Nanobody mutations against a putative cobalt-precorrin-6B methyltransferase

Target, putative cobalt-precorrin-6B C(15)-methyltransferase (decarboxylating) from Methanosarcinales, possibly one domain of it: MGLRGVPTKEEVLAIALFKLALKGDDIVLDIGCGTGTVSLAVSNYVKKVVAIDRRREAIDVASAKIRGSENIELMEGEAKDLIPEIKSFNKAFVGGTGGLEDVLKLIRRCETIVVNAARIEVASQAVETMKDLRIFKEALIINVSKSYDLAGGIAFRSLNPVFMVVGGCL

Starting nanobody binder, numbered sequentially along the chain: QVQLQESGGGLVQPGGSLRLSCIASGRPFIIYRMGWFRQVPGKERTFVSGITANGGNTYYVNSVKGRFTISRDRAKNTVYLQMNSLKPEDTAVYYCAARGLTEGYQYWGQGTQVTVSS

Structure prediction before any mutation:
Amino acid sequence: MGLRGVPTKEEVLAIALFKLALKGDDIVLDIGCGTGTVSLAVSNYVKKVVAIDRRREAIDVASAKIRGSENIELMEGEAKDLIPEIKSFNKAFVGGTGGLEDVLKLIRRCETIVVNAARIEVASQAVETMKDLRIFKEALIINVSKSYDLAGGIAFRSLNPVFMVVGGCL
Amino acid sequence: QVQLQESGGGLVQPGGSLRLSCIASGRPFIIYRMGWFRQVPGKERTFVSGITANGGNTYYVNSVKGRFTISRDRAKNTVYLQMNSLKPEDTAVYYCAARGLTEGYQYWGQGTQVTVSS
Repeated sequence: MGLRGVPTKEEVLAIALFKLALKGDDIVLDIGCGTGTVSLAVSNYVKKVVAIDRRREAIDVASAKIRGSENIELMEGEAKDLIPEIKSFNKAFVGGTGGLEDVLKLIRRCETIVVNAARIEVASQAVETMKDLRIFKEALIINVSKSYDLAGGIAFRSLNPVFMVVGGCL
Repeated sequence: QVQLQESGGGLVQPGGSLRLSCIASGRPFIIYRMGWFRQVPGKERTFVSGITANGGNTYYVNSVKGRFTISRDRAKNTVYLQMNSLKPEDTAVYYCAARGLTEGYQYWGQGTQVTVSS
């Protein structure tokens, strides 16, 4: 998933940052952090990021990429097992994880939760779980088309859609 | 291409002070974080201090907390490192570094020597 996943596109990242409504005193979980793209972006705006991935290969890549970012803590392991050990957090980004339902239950008290999914069935599970927990706010389908040069003019290539599910404690 | 140029290094006695400056130039690049690293010959560069774009969150390695202060002048694209109560173990080449939104530190200055000698 993380090593095979596509890094979060900058347009999708921009929307995620907007939905998270980051503040300087926030402590943010990056669940399924992959190569650390979201963690690095969020770290520019908040007090601390706790980035979680179960895959050692992802943690190794993220560790090298985030070197010198003192406000990012990397954790290797299953999110459902690690989250109970984290003392404080108020916002979360979920890029990918096993046990999505269990993870959402553990983070249900977050002020804001953003789930990015490439697969509709994952997005559906996020929506249903958040509704059951009474924390669902909205779901988006994000379609981006990027320009490229074609014979001295401009043509467009569509990117794969991203499903984004937003929730949080009301 | 981001270009970083440090200045302000030199020779100073233990207990003295120096102020390092780093001017960032070049385009098109948005700098989201800047920092200072230092390197002693034969060892890897190590983090000293960093500052974020969004509100002046600042970070320091434990050995310099209370002695060093990082600051940024966004209008001049300049970051400063005020170094007080300098110790011989602070002797190193100091490098300014910068990163974008989603990247680690990837732009580096050429370094400025700081020597603390009794």

All structures and binding effects here are model predictions, so experiments might show something different.

1. Does Y32E/N57Y, in the binder's CDR1 and CDR2, enhance predicted binding over the starting design, the initial parent? Result: No, it reduces predicted binding. The mutations replace an aromatic ring with an acid at position 32 and a small amide with a ring at 57. Neither variant nor parent can be placed reliably on the target, so there are no contacts to explain the decline. The parent stays.

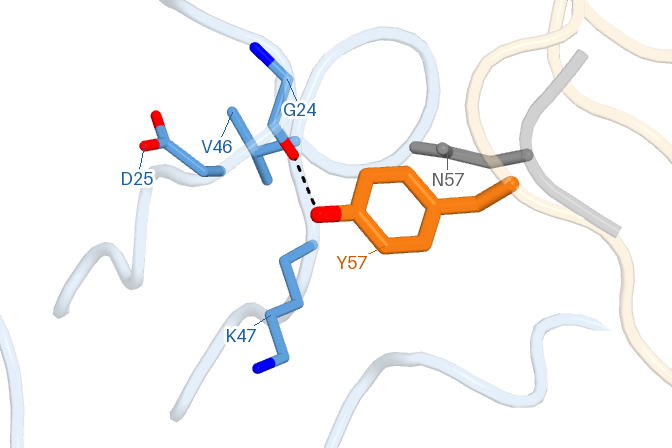
N57Y near target Gly24, Asp25, Val46 and Lys47, with the old side chain gray, the new one orange and target residues blue. Each close-up shows one of several predicted models, with close polar atoms joined by dashes; the description keeps to bonds found in a majority of the models.

2. Does Y59P/L101Y, in CDR2 and CDR3, make the modelled association less stable? Result: Yes, it is predicted to become less stable. Proline removes a ring and a hydroxyl at binder position 59 and restricts the backbone, while tyrosine adds bulk at 101. Either could be costly, but without a trustworthy binding geometry the cause remains open. The parent is kept.

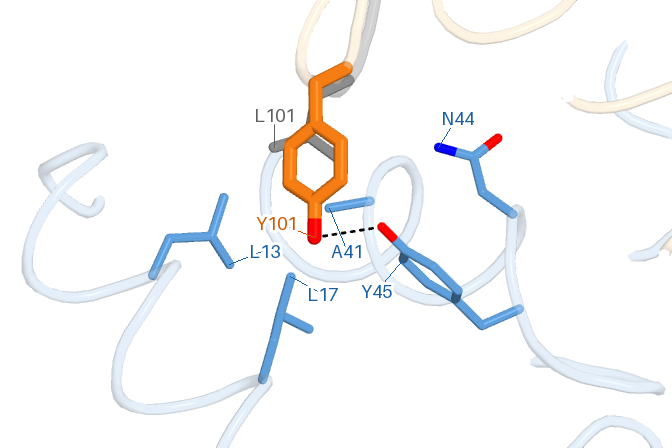
L101Y with target Leu13, Leu17, Ala41, Asn44 and Tyr45.

3. How does T52S/T102V/E103S/Y105D, with one mutation in CDR2 and the rest in CDR3, affect binding? Result: Unfavourably, as predicted binding suffers. The binder loses a methyl group at 52, a hydroxyl at 102 and a charge at 103, and trades a ring for an acid at 105. Its position on the target is still uncertain, so contacts offer no explanation. These mutations are dropped.

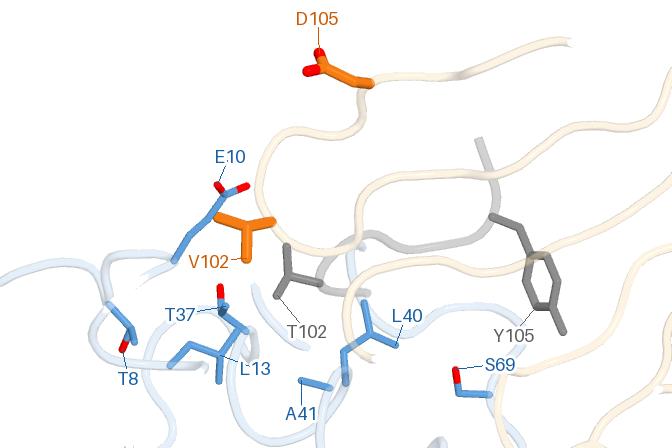
T102V and Y105D, with target residues including Leu13, Thr37, Leu40 and Ser69.

4. With G56D in CDR2, would the binder hold the target more firmly? Result: No, it is expected to hold about as firmly as before. Aspartate adds a negative charge where the binder had a flexible glycine, but neither design finds a well-defined place on the target. The starting design remains the parent.

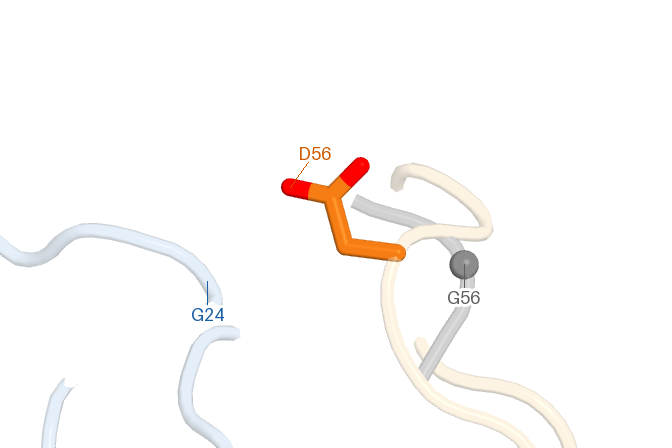
G56D near target Gly24, with the old binder laid onto the new pose.

5. Is Y32M/R33K/N54H/G104D, which spans all three CDRs, a favourable change? Result: Yes, it is predicted to be favourable, and a defined interface appears. In CDR1, binder Met32 rests against Asn44 and Tyr45 on a target helix. Binder Lys33 reaches a target loop, forming a salt bridge with Glu70 and a hydrogen bond with Asn71. In CDR2, His54 lies against target Tyr45, while Asp104 in CDR3 only brushes target Lys65 and Arg67.

A flexible nonpolar chain against the helix and a positive charge beside an acid are plausible gains, but no mutation can be credited separately. This variant becomes the parent.

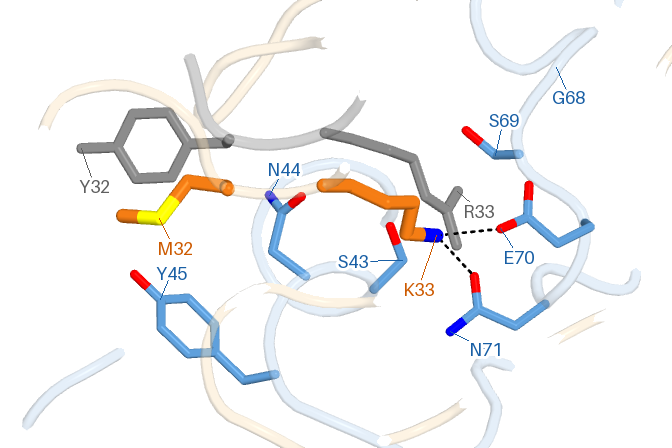
R33K and Y32M, with target residues including Asn44, Tyr45, Glu70 and Asn71.

6. Does N57S/L101F/D104A/Y105S, in CDR2 and CDR3, enhance binding? Result: No, it greatly reduces predicted binding, and the binder's placement becomes unreliable again. In the parent, binder Asn57 hydrogen-bonds to the backbone of target Gly24 and Val46. Binder Leu101 nestles against target Ala41 and Tyr45, and its backbone bonds to Asn44 and to the Ala41 backbone. Binder Asp104 and Tyr105 make only glancing contact.

Serine may be too short to replace the asparagine, and a rigid phenyl ring may fit poorly where the branched leucine sits. The variant does not separate these possibilities, and the parent stays.

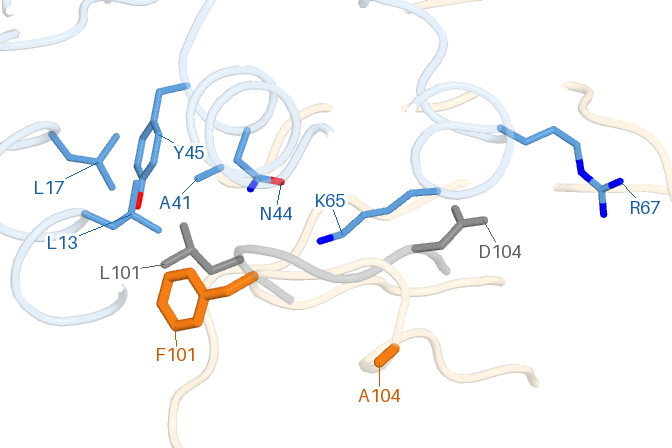
L101F and D104A laid onto the earlier design's pose, with target residues including Ala41, Asn44, Tyr45, Lys65 and Arg67.

7. Does H54L/G100S, in CDR2 and CDR3, make the association less stable? Result: No, it is predicted to become much more stable. The mutated side chains show little reason for this. Binder Leu54 has no persistent target contact, whereas His54 lay against Tyr45, and binder Ser100 grazes target Asn44 just as glycine did.

The gains lie elsewhere. The backbone of binder Lys33 now hydrogen-bonds to target Asn44, binder Ala53 forms a backbone-to-backbone bond with that same residue, and binder Asn57 settles against target Lys47. The mutations may let the loops seat better around Asn44, though their separate roles are unknown. Both are carried into the new parent.

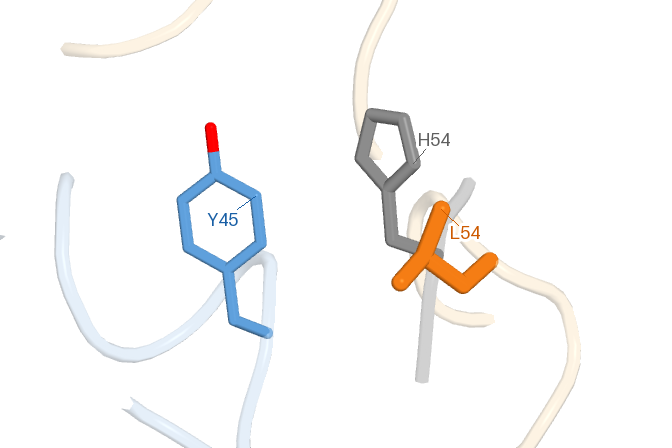
H54L with target Tyr45.

8. What is the effect of M32K, in CDR1, on binding? Result: Favourable, as predicted binding improves. Binder Met32 and Lys32 both lie against target Asn44, so no new contact accounts for the gain. Lysine keeps a long, flexible chain and adds a charged tip, which may suit this polar surface better. As the only mutation, it can take the credit, and the variant becomes the parent.

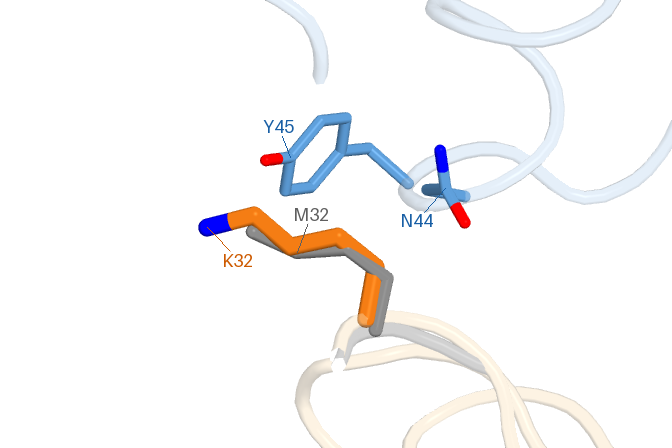
M32K with target Asn44 and Tyr45.

9. With E103S/D104G in CDR3, would the binder hold the target more firmly? Result: No, it is expected to hold far less firmly. Binder position 103 only skims target Leu40, whether glutamate or serine. Binder Asp104, however, now sits against target Ile66 and Gly68 in the parent and hydrogen-bonds to the backbone of Arg67 and Gly68. Glycine has no carboxylate to accept those bonds and merely brushes Leu40 and Lys65.

The backbone bonds from binder Lys33 and Ala53 to target Asn44 also disappear, as does the contact between Ala53 and Tyr45. This suggests that the pair of mutations disturbs the fit well beyond CDR3. The parent is kept.

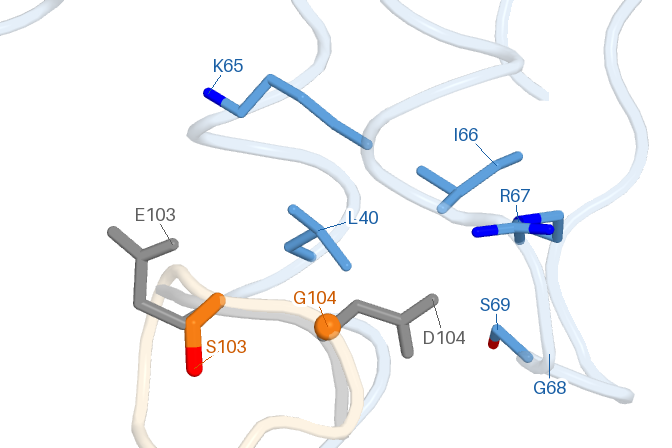
D104G and E103S, with target residues including Leu40, Lys65, Ile66, Arg67 and Gly68.

10. Is K32S/N57M/Y59G/D104A, which alters every CDR, a favourable change? Result: No, it is predicted to be strongly unfavourable, with no dependable docking geometry. In the parent, binder Tyr59 hydrogen-bonds to the backbone of target Val46 and Lys47, lies against Glu70 and Asn71, and also bonds to Asn71. Glycine can replace neither its ring nor its hydroxyl.

Methionine lacks the amide with which binder Asn57 bonds to the target's Gly24 backbone. Serine shortens the chain resting on target Asn44, and alanine removes the Asp104 carboxylate. Any of these losses could contribute, and none of the mutations is retained.

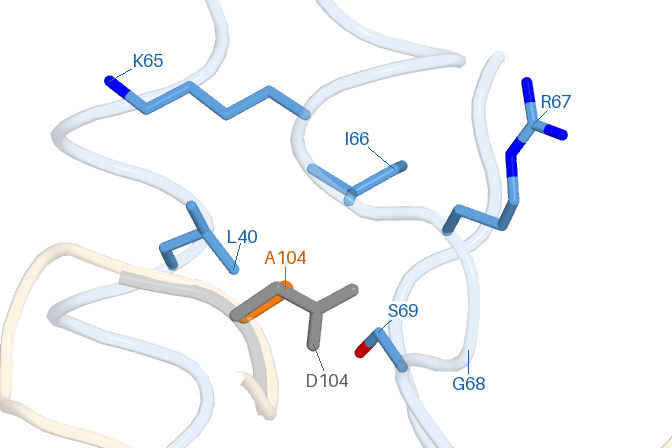
D104A, with target residues including Ile66, Arg67, Gly68 and Ser69.

11. Does K32Y/D104G, in CDR1 and CDR3, enhance binding? Result: No, it sharply reduces predicted binding, leaving the binder without a credible position. Both mutations restore starting residues. A bulky ring replaces the flexible lysine against target Asn44, and glycine gives up the aspartate's bonds to the backbone of target Arg67 and Gly68. A poor fit for tyrosine would agree with the improvement in variant 5, which removed it, but neither mutation is isolated here. The parent stays.

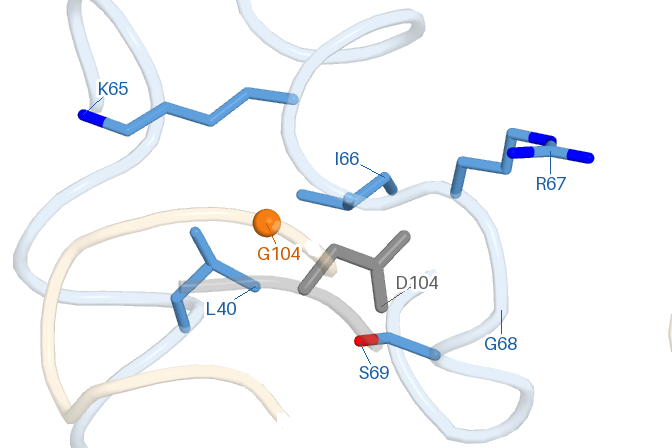
D104G, with target residues including Lys65, Ile66, Arg67 and Gly68.

12. Does G50Q/R99L/L101K/T102G, with one mutation in CDR2 and the rest in CDR3, make the association less stable? Result: Yes, it is predicted to become far less stable, and no clear binding mode survives. Binder Arg99 lies along target Leu40 and hydrogen-bonds to its backbone and to Ser43 and Asn44. A leucine side chain cannot supply those bonds.

Binder Leu101 occupies a largely nonpolar patch formed by target Leu17, Ala41 and Tyr45, where a lysine charge would probably be costly. Glycine removes the side chain that binder Thr102 rests on target Thr37, and glutamine adds bulk at 50, close to target Glu70. The blame cannot be divided, and the parent is kept.

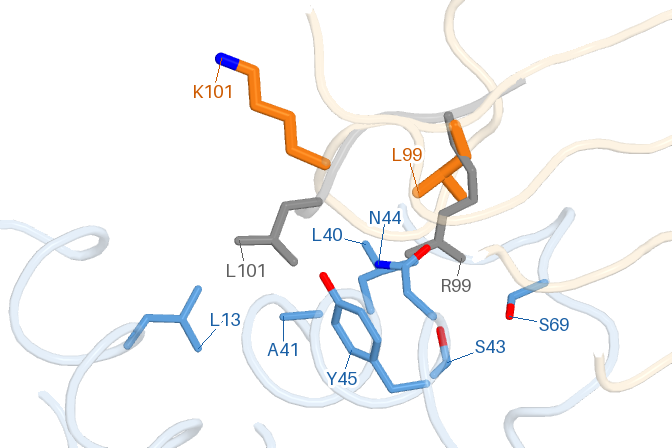
L101K and R99L laid onto the earlier design's pose, with target residues including Leu40, Ala41, Ser43, Asn44 and Tyr45.

13. How does K33L/T52A/S100R/Y105I, spread over the three CDRs, affect binding? Result: Very unfavourably, as predicted binding falls steeply and the pose becomes uncertain. Leucine cannot reproduce the salt bridge from binder Lys33 to target Glu70 or its hydrogen bond to Asn71. Isoleucine lacks the ring and hydroxyl of binder Tyr105, which lies against target Gly68 and Glu70 and bonds to the latter.

Beside target Asn44, alanine trims binder Thr52, while arginine is much larger than Ser100. Lost polar contacts and crowding are both possible causes, but this does not show that any one residue is essential. The parent is unchanged.

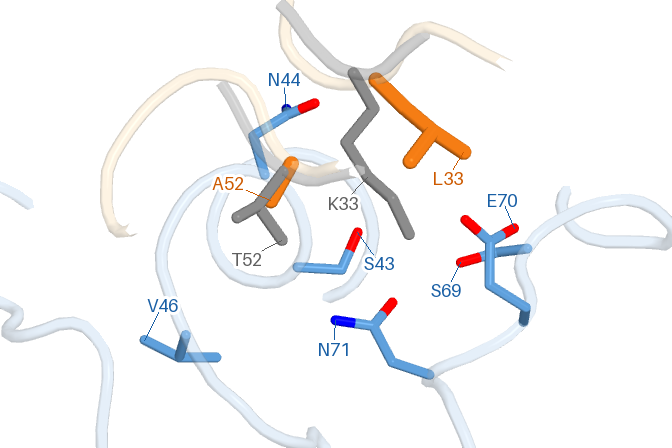
K33L and T52A laid onto the earlier design's pose, with target residues including Asn44, Glu70 and Asn71.

14. With I31V/G56D, in CDR1 and CDR2, would the binder hold the target more firmly? Result: Yes, it is expected to hold more firmly. Binder position 31 has no lasting target contact as either isoleucine or valine. Asp56 just reaches target Gly24, where glycine made no steady contact, but so light a touch hardly explains the gain.

G56D alone made little difference in variant 4, on a parent with no settled pose. It may help once the loop is seated, or I31V may act indirectly. Both mutations pass into the new parent.

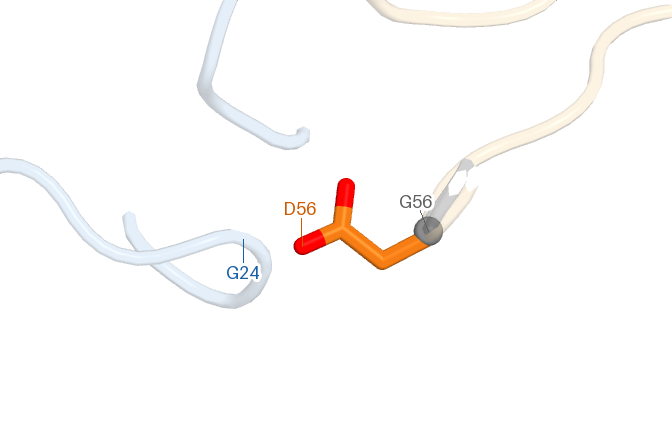
G56D with target Gly24.

15. Is K33A/D104G, in CDR1 and CDR3, a favourable change? Result: Yes, it is predicted to be favourable. Binder Ala33 keeps the backbone hydrogen bond to target Asn44 but gives up lysine's packing there, its salt bridge to Glu70 and its bond to Asn71. Binder Gly104 only grazes target Leu40 and Lys65, whereas aspartate lay against Leu40, Ile66, Gly68 and Ser69 and bonded to the backbone from Arg67 to Ser69. Binder Tyr105 also loses contact with Gly68.

These losses do not explain an improvement. Perhaps removing both charged side chains avoids the cost of stripping water from them. D104G accompanied large predicted declines in variants 9 and 11, so its effect may depend on the surrounding sequence. Both mutations are kept.

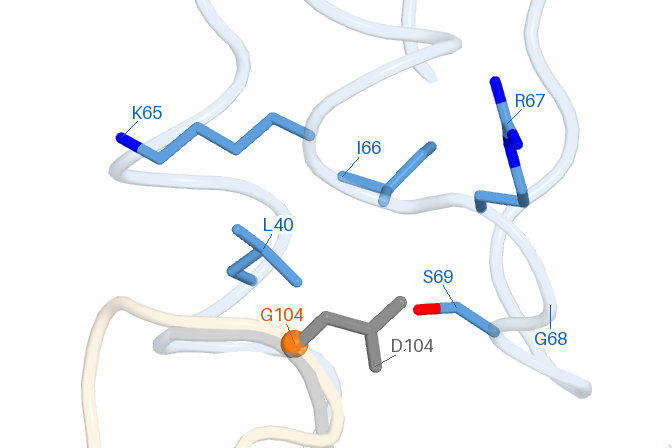
D104G, with target residues including Leu40, Lys65, Ile66, Arg67, Gly68 and Ser69.

Variant 15 is the best design overall, with a confidently modelled interface and far better predicted binding than the start. It carries I31V/Y32K/R33A/N54L/G56D/G100S, with position 104 back at glycine.

Final sequence: QVQLQESGGGLVQPGGSLRLSCIASGRPFIVKAMGWFRQVPGKERTFVSGITALGDNTYYVNSVKGRFTISRDRAKNTVYLQMNSLKPEDTAVYYCAARSLTEGYQYWGQGTQVTVSS

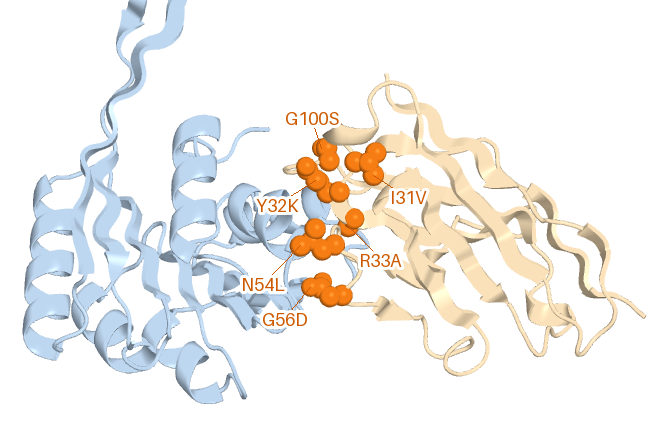
The whole final complex, with the target pale blue, the binder pale orange and side chains that differ from the start shown as orange spheres.

The predictions favour a binder that fits closely around the target helix bearing Asn44. The backbones of binder Ala33, Ala53 and Leu101 hydrogen-bond to that residue, while Lys32 and Thr52 lie against it. Position 32 does best with a long, flexible, positively charged side chain, the only improvement traced to a single mutation. Along the helical surface, the models favour a branched nonpolar Leu101 against target Leu17, Ala41 and Tyr45, a hydrogen-bond donor such as Arg99 for Ser43, and a compact Thr102 against Thr37.

On the target's loops, the predictions favour polar groups and aromatic rings. Binder Asn57 bonds to the Gly24 backbone, with Asp56 packed alongside. Binder Tyr59 bonds to Asn71 and the backbone of Val46 and Lys47. Together with Tyr105 and framework Phe47, it also rests against target Glu70, to which Tyr105 hydrogen-bonds.

The predictions argue against a ring or charge at binder position 101, replacing Asn57, Arg99 or the tyrosines at 59 and 105, and returning to tyrosine at 32, although each was tested only alongside other mutations. They favour small residues at 33 and 104 as a pair in the final design, even at the cost of a salt bridge, but give no support to shrinking 104 while Lys33 remains.